Q: What surface does this nanobody cover on its target, a heme-binding protein from Pseudomonadota? Here are the sequences.

Target: MMTLTLEQARRAVDCALELADTRYTQRPLSAAVCDAHGELLSFARMDNAKLLTIELTQRKARTSSRLGCTTQAFLQRLQKESLDISYFADPRFTALPGGVPILHNGKCLGAVAVGGLSAQEDHDAAMAVAECLLKEIAE

Starting nanobody: QVQLVESGGGLVQAGGSLRLSCAASGIKVSRYNMAWYRQDPGKQRALVARITIFDDTKYDDSVKGRFTISRDNAKNTVHLQMNSLKPEDTAVYYCNAYTGATKQLYWGQGTQVTVSS

Backbone model:
């Protein structure tokens, strides 16, 4: 059974930090990577990242991993189907965009998440980090 | 042990083209920001072109539209296609690999490009 390693998770967090430098003019962000159970493998926050993002970014990764979808898609689903997030029976879920699952050969290996930018930017950044990690897995 | 080996330099007449190659070992080019720098005699190295791990590119203004940086992850190489060469493009060109997150930095040994009138 293929699983994300700590080394892969740390490199994915580094990828997020590189992204802040190359695409977001060093605006402070937090990045999290979790395993297929939604449990944290690696986390970092940039200097001056908002403290709120520490918990929220981890929850984005957890939610995305356990549902197998982006938190942006989850938010859209909650709204479209008139669902309450509490129905999912996990008090550590969030529907804030910025969580992206790592899908490989039809299986969710875990998720990456970014927090601290706008909602759409967090989603876009997490997508780029996920792509970075998937390229590493394919190598 | 990380090694970057440049090739493809040489003597070319103005208006001509060259394709520089940088073969990497000990690292994956997909995991590094890759760049070409040039060095003129007596001067510090200057950025010519860069491609990030996200495939975003940046070019010095003097080469925009004439030079193209690219990365081949399968062959673990980086290229600089140099078109419409001018005598002022004459320099030693260096391949560079860099990540800001871990501050790892590697240089090749350089390849001479000489553009004659």
């Amino acid at each position: 059974m293929m699983t994300l390693t700590l080394e892969q998770a740390r490199r994915a967090v580094d990828c997020a930090l590189e992204l802040a430098d190359t695409r977001y003019t060093q605006r402070p962000l937090s990045a999290a990577v979790c395993d297929a159970h939604g449990e944290l493998l690696s986390f970092a926050r940039m200097d001056n990242a908002k403290l709120l993002t520490i918990e929220l970014t981890q929850r984005k990764a957890r939610t995305s991993s356990r549902l197998g979808c982006t938190t942006q898609a989850f938010l859209q689903r909650l709204q479209k189907e008139s669902l309450d997030i509490s129905y999912f029976a996990d008090p550590r879920f969030t529907a804030l965009p910025g969580g992206v699952p790592i899908l490989h050969n039809g299986k969710c290996l875990g998720a990456v998440a970014v927090g601290g930018l706008s909602a759409q930017e967090d989603h876009d950044a997490a997508m780029a980090v996920a792509e970075c990690l998937l390229k590493e897995i394919a190598e | 042990q990380v090694q970057l080996v440049e090739s493809g330099g040489g003597l070319v007449q103005a208006g001509g083209s060259l394709r520089l190659s940088c073969a990497a070992s000990g690292i994956k080019v997909s995991r590094y920001n890759m760049a070409w720098y040039r060095q003129d005699p007596g001067k510090q190295r200057a950025l010519v072109a860069r491609i990030t791990i996200f495939d975003d590119t940046k070019y010095d203004d003097s080469v925009k539209g004439r030079f193209t940086i690219s990365r081949d992850n399968a062959k673990n190489t980086v290229h600089l296609q140099m078109n419409s060469l001018k005598p002022e493009d004459t320099a030693v060109y260096y391949c560079n690999a860099y990540t800001g997150a871990t501050k790892q930095l590697y240089w090749g040994q350089g390849t001479q490009v000489t553009v004659s009138s």

A: It covers a mostly helical surface, centred on the target's stretch from R11 to R23, where acidic D14 and E18 lie beside nonpolar C15 and L19. Numbering is sequential along each chain, not by an antibody scheme. All structures and outcomes here are computed, not measured. Each mutant is built on and compared with the best design so far, the reference.

Q: Does the N33->W/F54->V mutant gain or lose affinity?

A: It is predicted to lose a great deal. In the reference, binder N33 in CDR1 hydrogen-bonds to target E18, while F54 in CDR2 rests against target C15, E18, L19, R23 and A128. The mutant cannot be placed reliably. Tryptophan may crowd the site, or valine may fill it poorly.

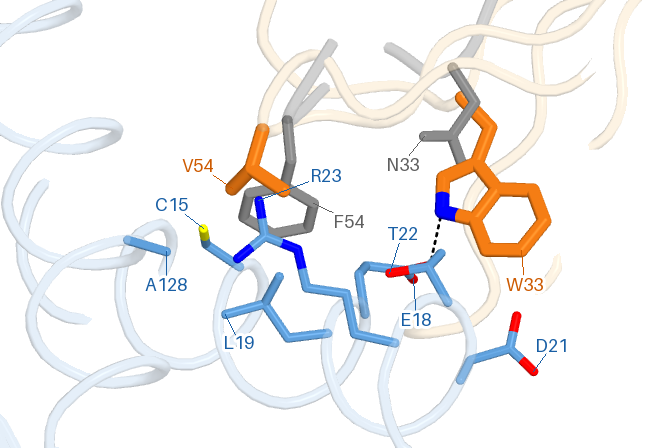
N33->W/F54->V near target E18, L19 and R23, with old side chains gray, new ones orange and target residues blue, as in all close-ups. Here and below, any dashes link polar atoms that lie close in one sampled model; the text counts only contacts that most of the models share.

Q: True or false: I53->L/D56->F changes binding very little.

A: False; predicted binding deteriorates sharply. In CDR2, I53 lies against target C15 and E18, and D56 forms a salt bridge with target R23. Phenylalanine cannot make that bridge, but with no dependable model of the complex, the loss cannot be assigned to either edit.

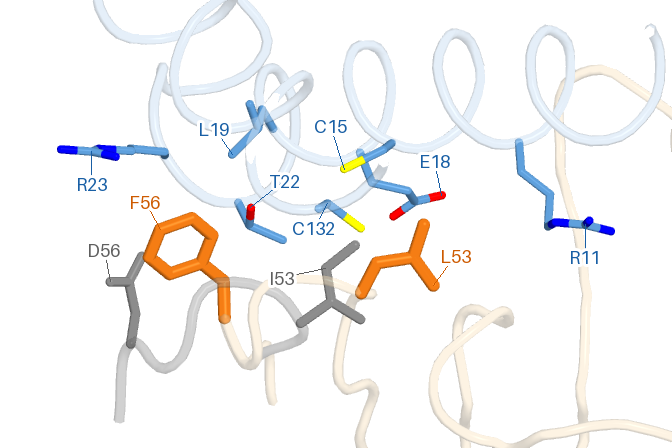
I53->L/D56->F with target C15, E18 and R23.

Q: Is T99->R/T102->R affinity-enhancing, affinity-reducing or neutral?

A: Enhancing, by prediction. These CDR3 threonines only graze the target. Now R99 forms a salt bridge with target E18 and R102 with target D14, while binder A101 shifts from target D14 to L17. Long, positive side chains plausibly suit this acidic patch. The mutant becomes the reference.

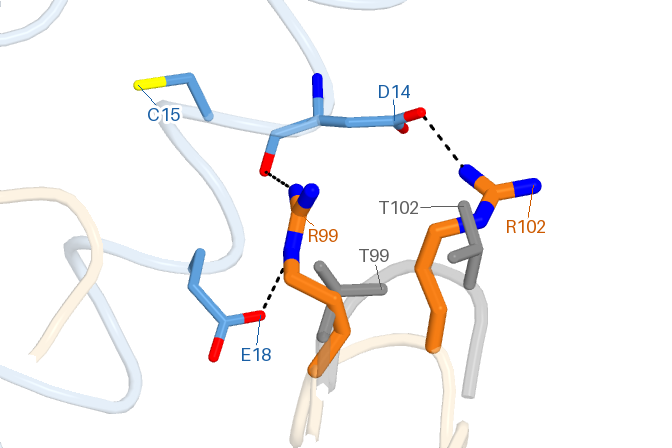
T99->R/T102->R with target D14, C15 and E18.

Q: Does D56->V/G100->R bind more tightly or more loosely?

A: Far more loosely, as modelled. Valine removes the charge that pairs with target R23, and arginine adds bulk in CDR3, where the G100 backbone hydrogen-bonds to target E18. No credible binding arrangement emerges, and either edit could be responsible.

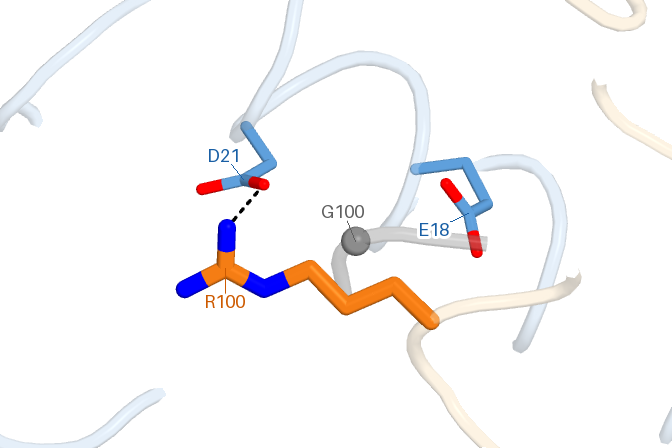
G100->R with target E18 and D21.

Q: Is affinity gained or lost with F54->N/R99->N?

A: Neither; predicted affinity is about the same. Binder N54 gives up most of the ring's contacts but still touches target L19 and hydrogen-bonds to the backbone of target A128. N99 loses the bridge to target E18. Elsewhere, binder A101 regains target D14, and R102 comes near the like-charged target R10. Gains may offset losses. The reference stays.

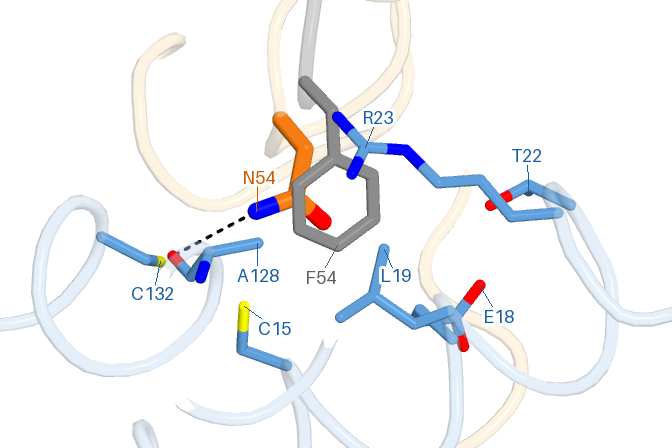
F54->N with target L19, R23 and A128.

Q: True or false: G100->F makes little difference.

A: False; predicted binding improves. Binder F100 keeps the backbone hydrogen bond to target E18 and lays its ring against target L17, D21 and Q26, while A101 again meets target D14. The ring probably covers surface that glycine leaves bare. This edit is carried forward.

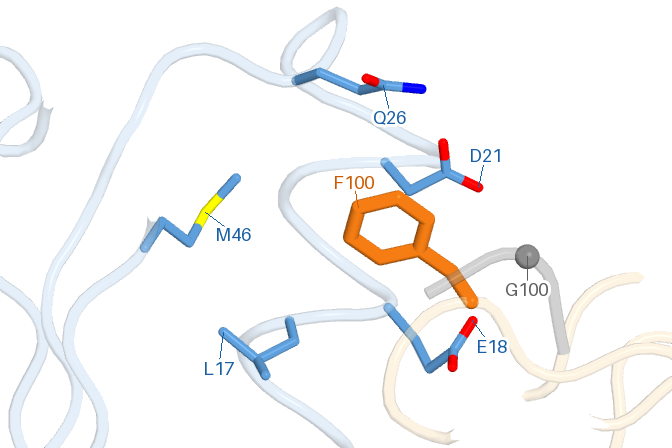
G100->F with target L17, E18, D21, Q26 and M46.

Q: How would you categorise R99->M/Q104->L?

A: As affinity-enhancing in the predictions. In the current reference, binder R99 no longer bridges to target E18 and only brushes it and D14; methionine does the same. Position 104, also in CDR3, has no lasting target contact before or after. The contacts do not explain the gain, but both edits enter the reference.

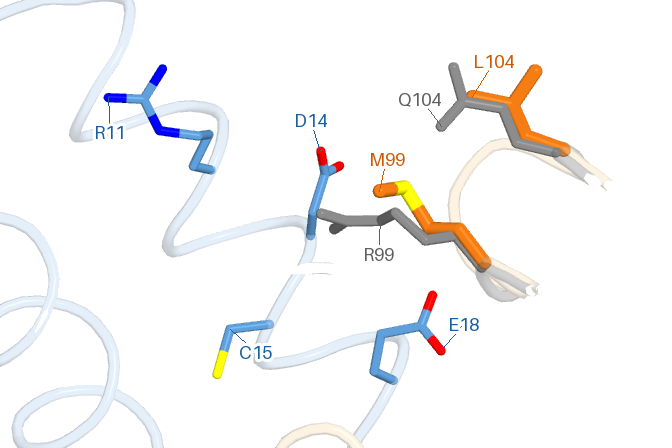
R99->M/Q104->L with target D14 and E18.

Q: Is binding tighter or looser with R102->T?

A: Looser, in the model. Binder R102 packs against target D14 and forms a salt bridge with it, despite the nearby positive target R10. Threonine hardly reaches D14. Binder R31 gains a bridge to target E139 and M99 settles against target E18, apparently without compensating. This isolates the value of R102, which stays.

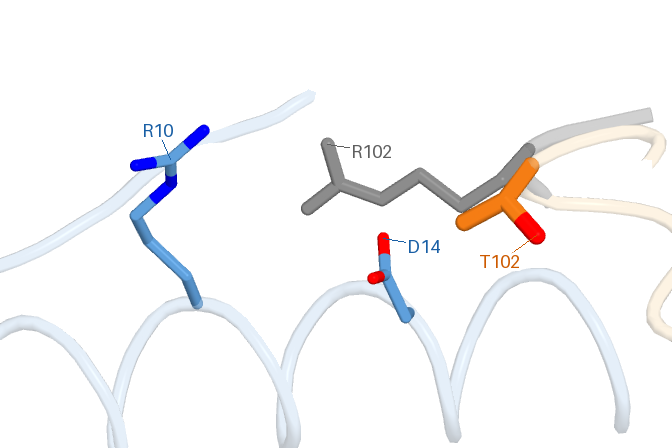
R102->T with target R10 and D14.

Q: Does F54->M/M99->N gain or lose affinity?

A: It is expected to lose affinity. Binder M54 keeps target C15 and L19 but trades E18 and R23 for A128 and C132. N99 only skims target E18, and binder K28 loses a salt bridge to target E139. A flexible chain may replace the ring imperfectly, though neither edit is isolated.

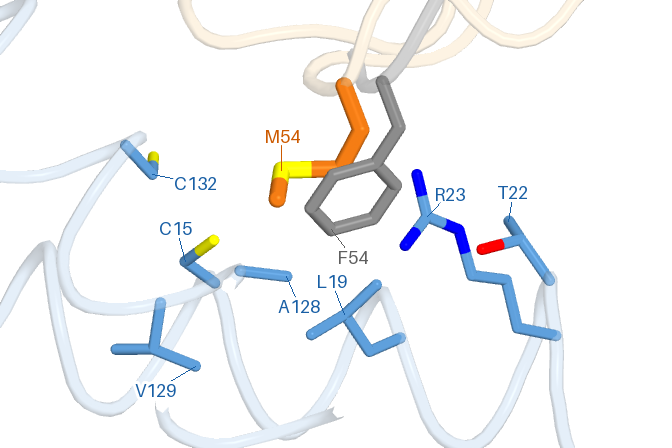
F54->M with target C15, L19, A128 and C132.

Q: True or false: M99->K changes binding very little.

A: True, as predicted. Like methionine, the lysine makes only glancing contact with target E18, and it forms no salt bridge there. Binder K28 again loses its bridge to target E139. A positive charge near an acid seems to offer little unless they actually pair. M99 remains.

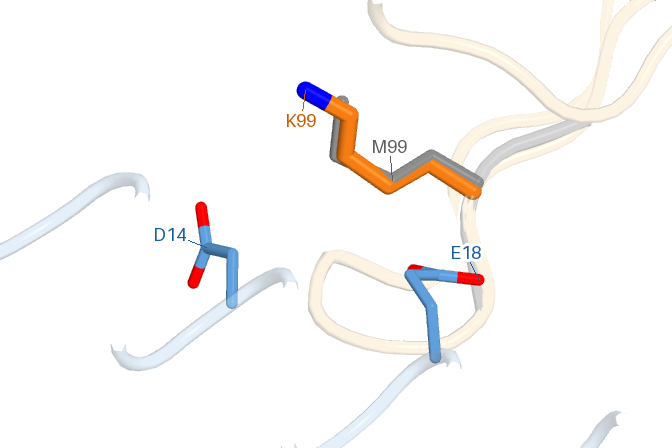
M99->K with target D14 and E18.

Q: Which category fits N33->D: enhancing, reducing or neutral?

A: Neutral, by computation. The binder loses its hydrogen bond from this position to target E18 and puts a negative charge near target E18 and D21. That looks unfavorable, so the contacts do not account for the tolerance, though the bond may be worth little. The reference is unchanged.

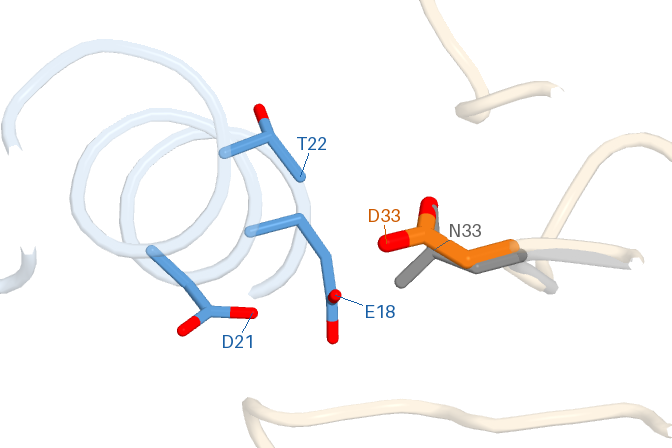
N33->D with target E18, D21 and T22.

Q: Does N33->V bind more tightly or more loosely?

A: More tightly, the prediction says. Valine also gives up the hydrogen bond and only lightly touches target E18 and T22. A small nonpolar side chain may cost less to shield from water than asparagine or aspartate, but no new contact clearly explains the gain. V33 joins the reference.

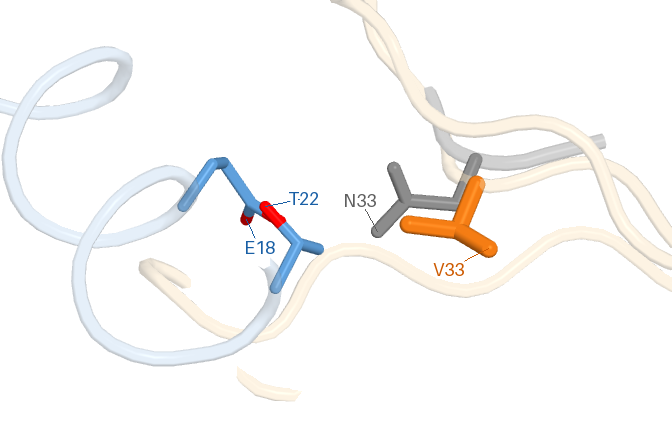
N33->V with target E18 and T22.

Q: Is F54->I a gain or a loss?

A: A large predicted loss. Binder I54 holds on to target L19 and R23 but loses E18 and A128, and binder R31 loses its salt bridge to target E136. Being nonpolar is apparently not enough: a side chain that branches close to the backbone may fit poorly where the flat ring lies.

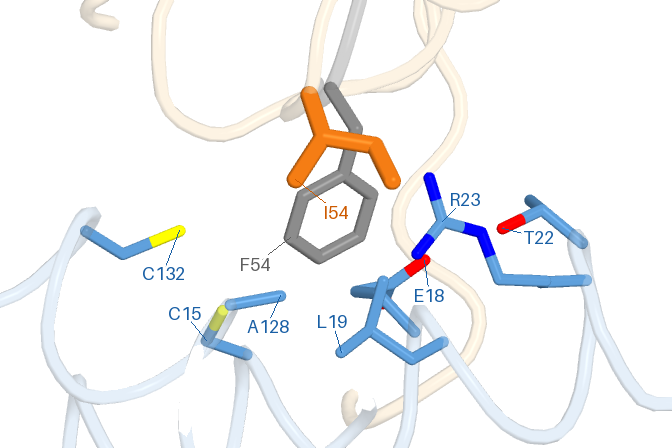
F54->I with target E18, L19, R23 and A128.

Q: True or false: F54->M/A101->K leaves binding much as it is.

A: False; computed binding falls steeply. Binder A101 nestles against target D14, L17 and E18, its backbone hydrogen-bonded to E18. Lysine may be too large there, but the ring at 54 is gone too, and the mutant yields no trustworthy structure to settle the matter.

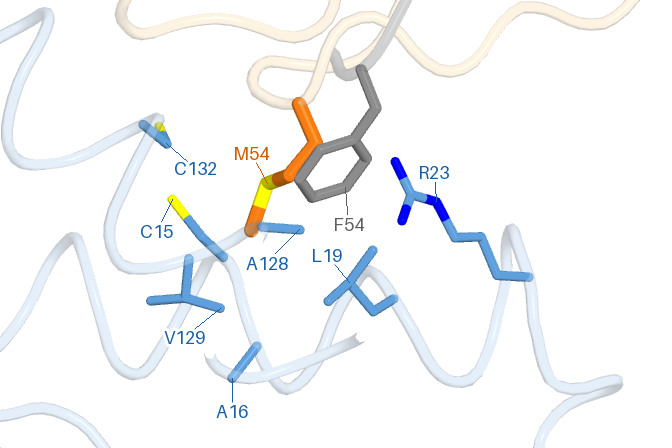
F54->M with target L19, R23 and A128.

Q: And the category for T52->L/F100->L?

A: Strongly affinity-reducing, by prediction. In the reference, T52 in CDR2 sits against target T22, and F100 spans target L17, D21, Q26 and M46. The mutant's position on the target is uncertain. Leucine could be too bulky at 52, or cover too little at 100.

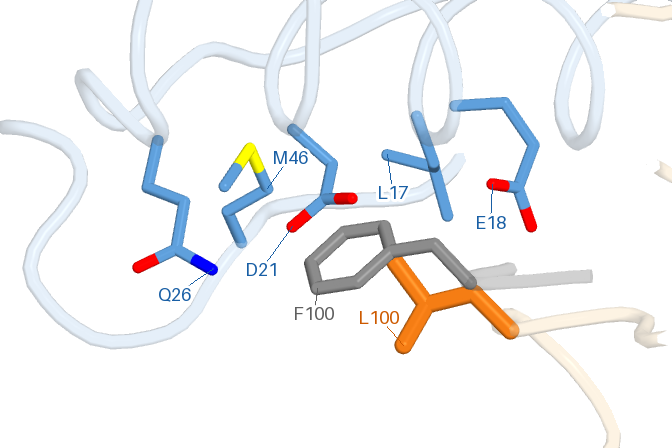
F100->L with target L17, D21, Q26 and M46.

Q: Which design is best overall?

A: The one carrying N33->V/T99->M/G100->F/T102->R/Q104->L. It is predicted to bind far better than the start, and its interface is modelled with confidence.

Final nanobody: QVQLVESGGGLVQAGGSLRLSCAASGIKVSRYVMAWYRQDPGKQRALVARITIFDDTKYDDSVKGRFTISRDNAKNTVHLQMNSLKPEDTAVYYCNAYMFARKLLYWGQGTQVTVSS

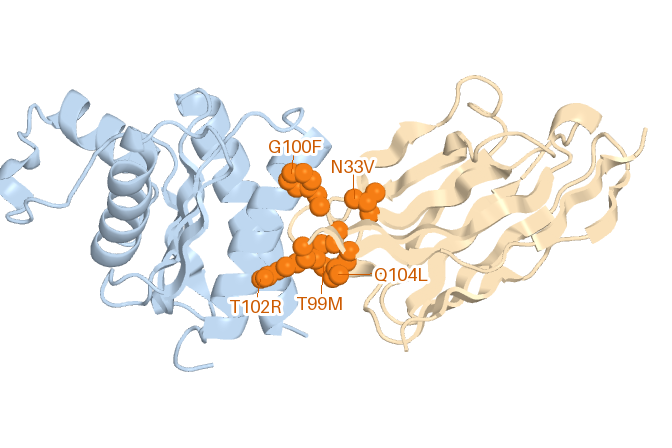
The final complex, with the target pale blue, the binder pale orange and side chains that differ from the start as orange spheres.

Q: What does this target want from a binder?

A: The predictions favor aromatic rings at binder positions 54 and 100, the first against target E18, L19, R23 and A128, the second against L17, D21, Q26 and M46. They favor arginine at 102 to pair with target D14, and valine at 33. The backbones of 100 and 101 hydrogen-bond to target E18. Position 99 needs no charge.

They also support keeping binder T52, I53, a small A101 and an acidic D56 facing target R23, although these change only in double mutants. Binder R31 adds a bridge to target E136. The clearest things to avoid are isoleucine at 54 and threonine at 102. Other replacements at 54 are risky, with only asparagine, alongside a second edit, holding its ground in the predictions.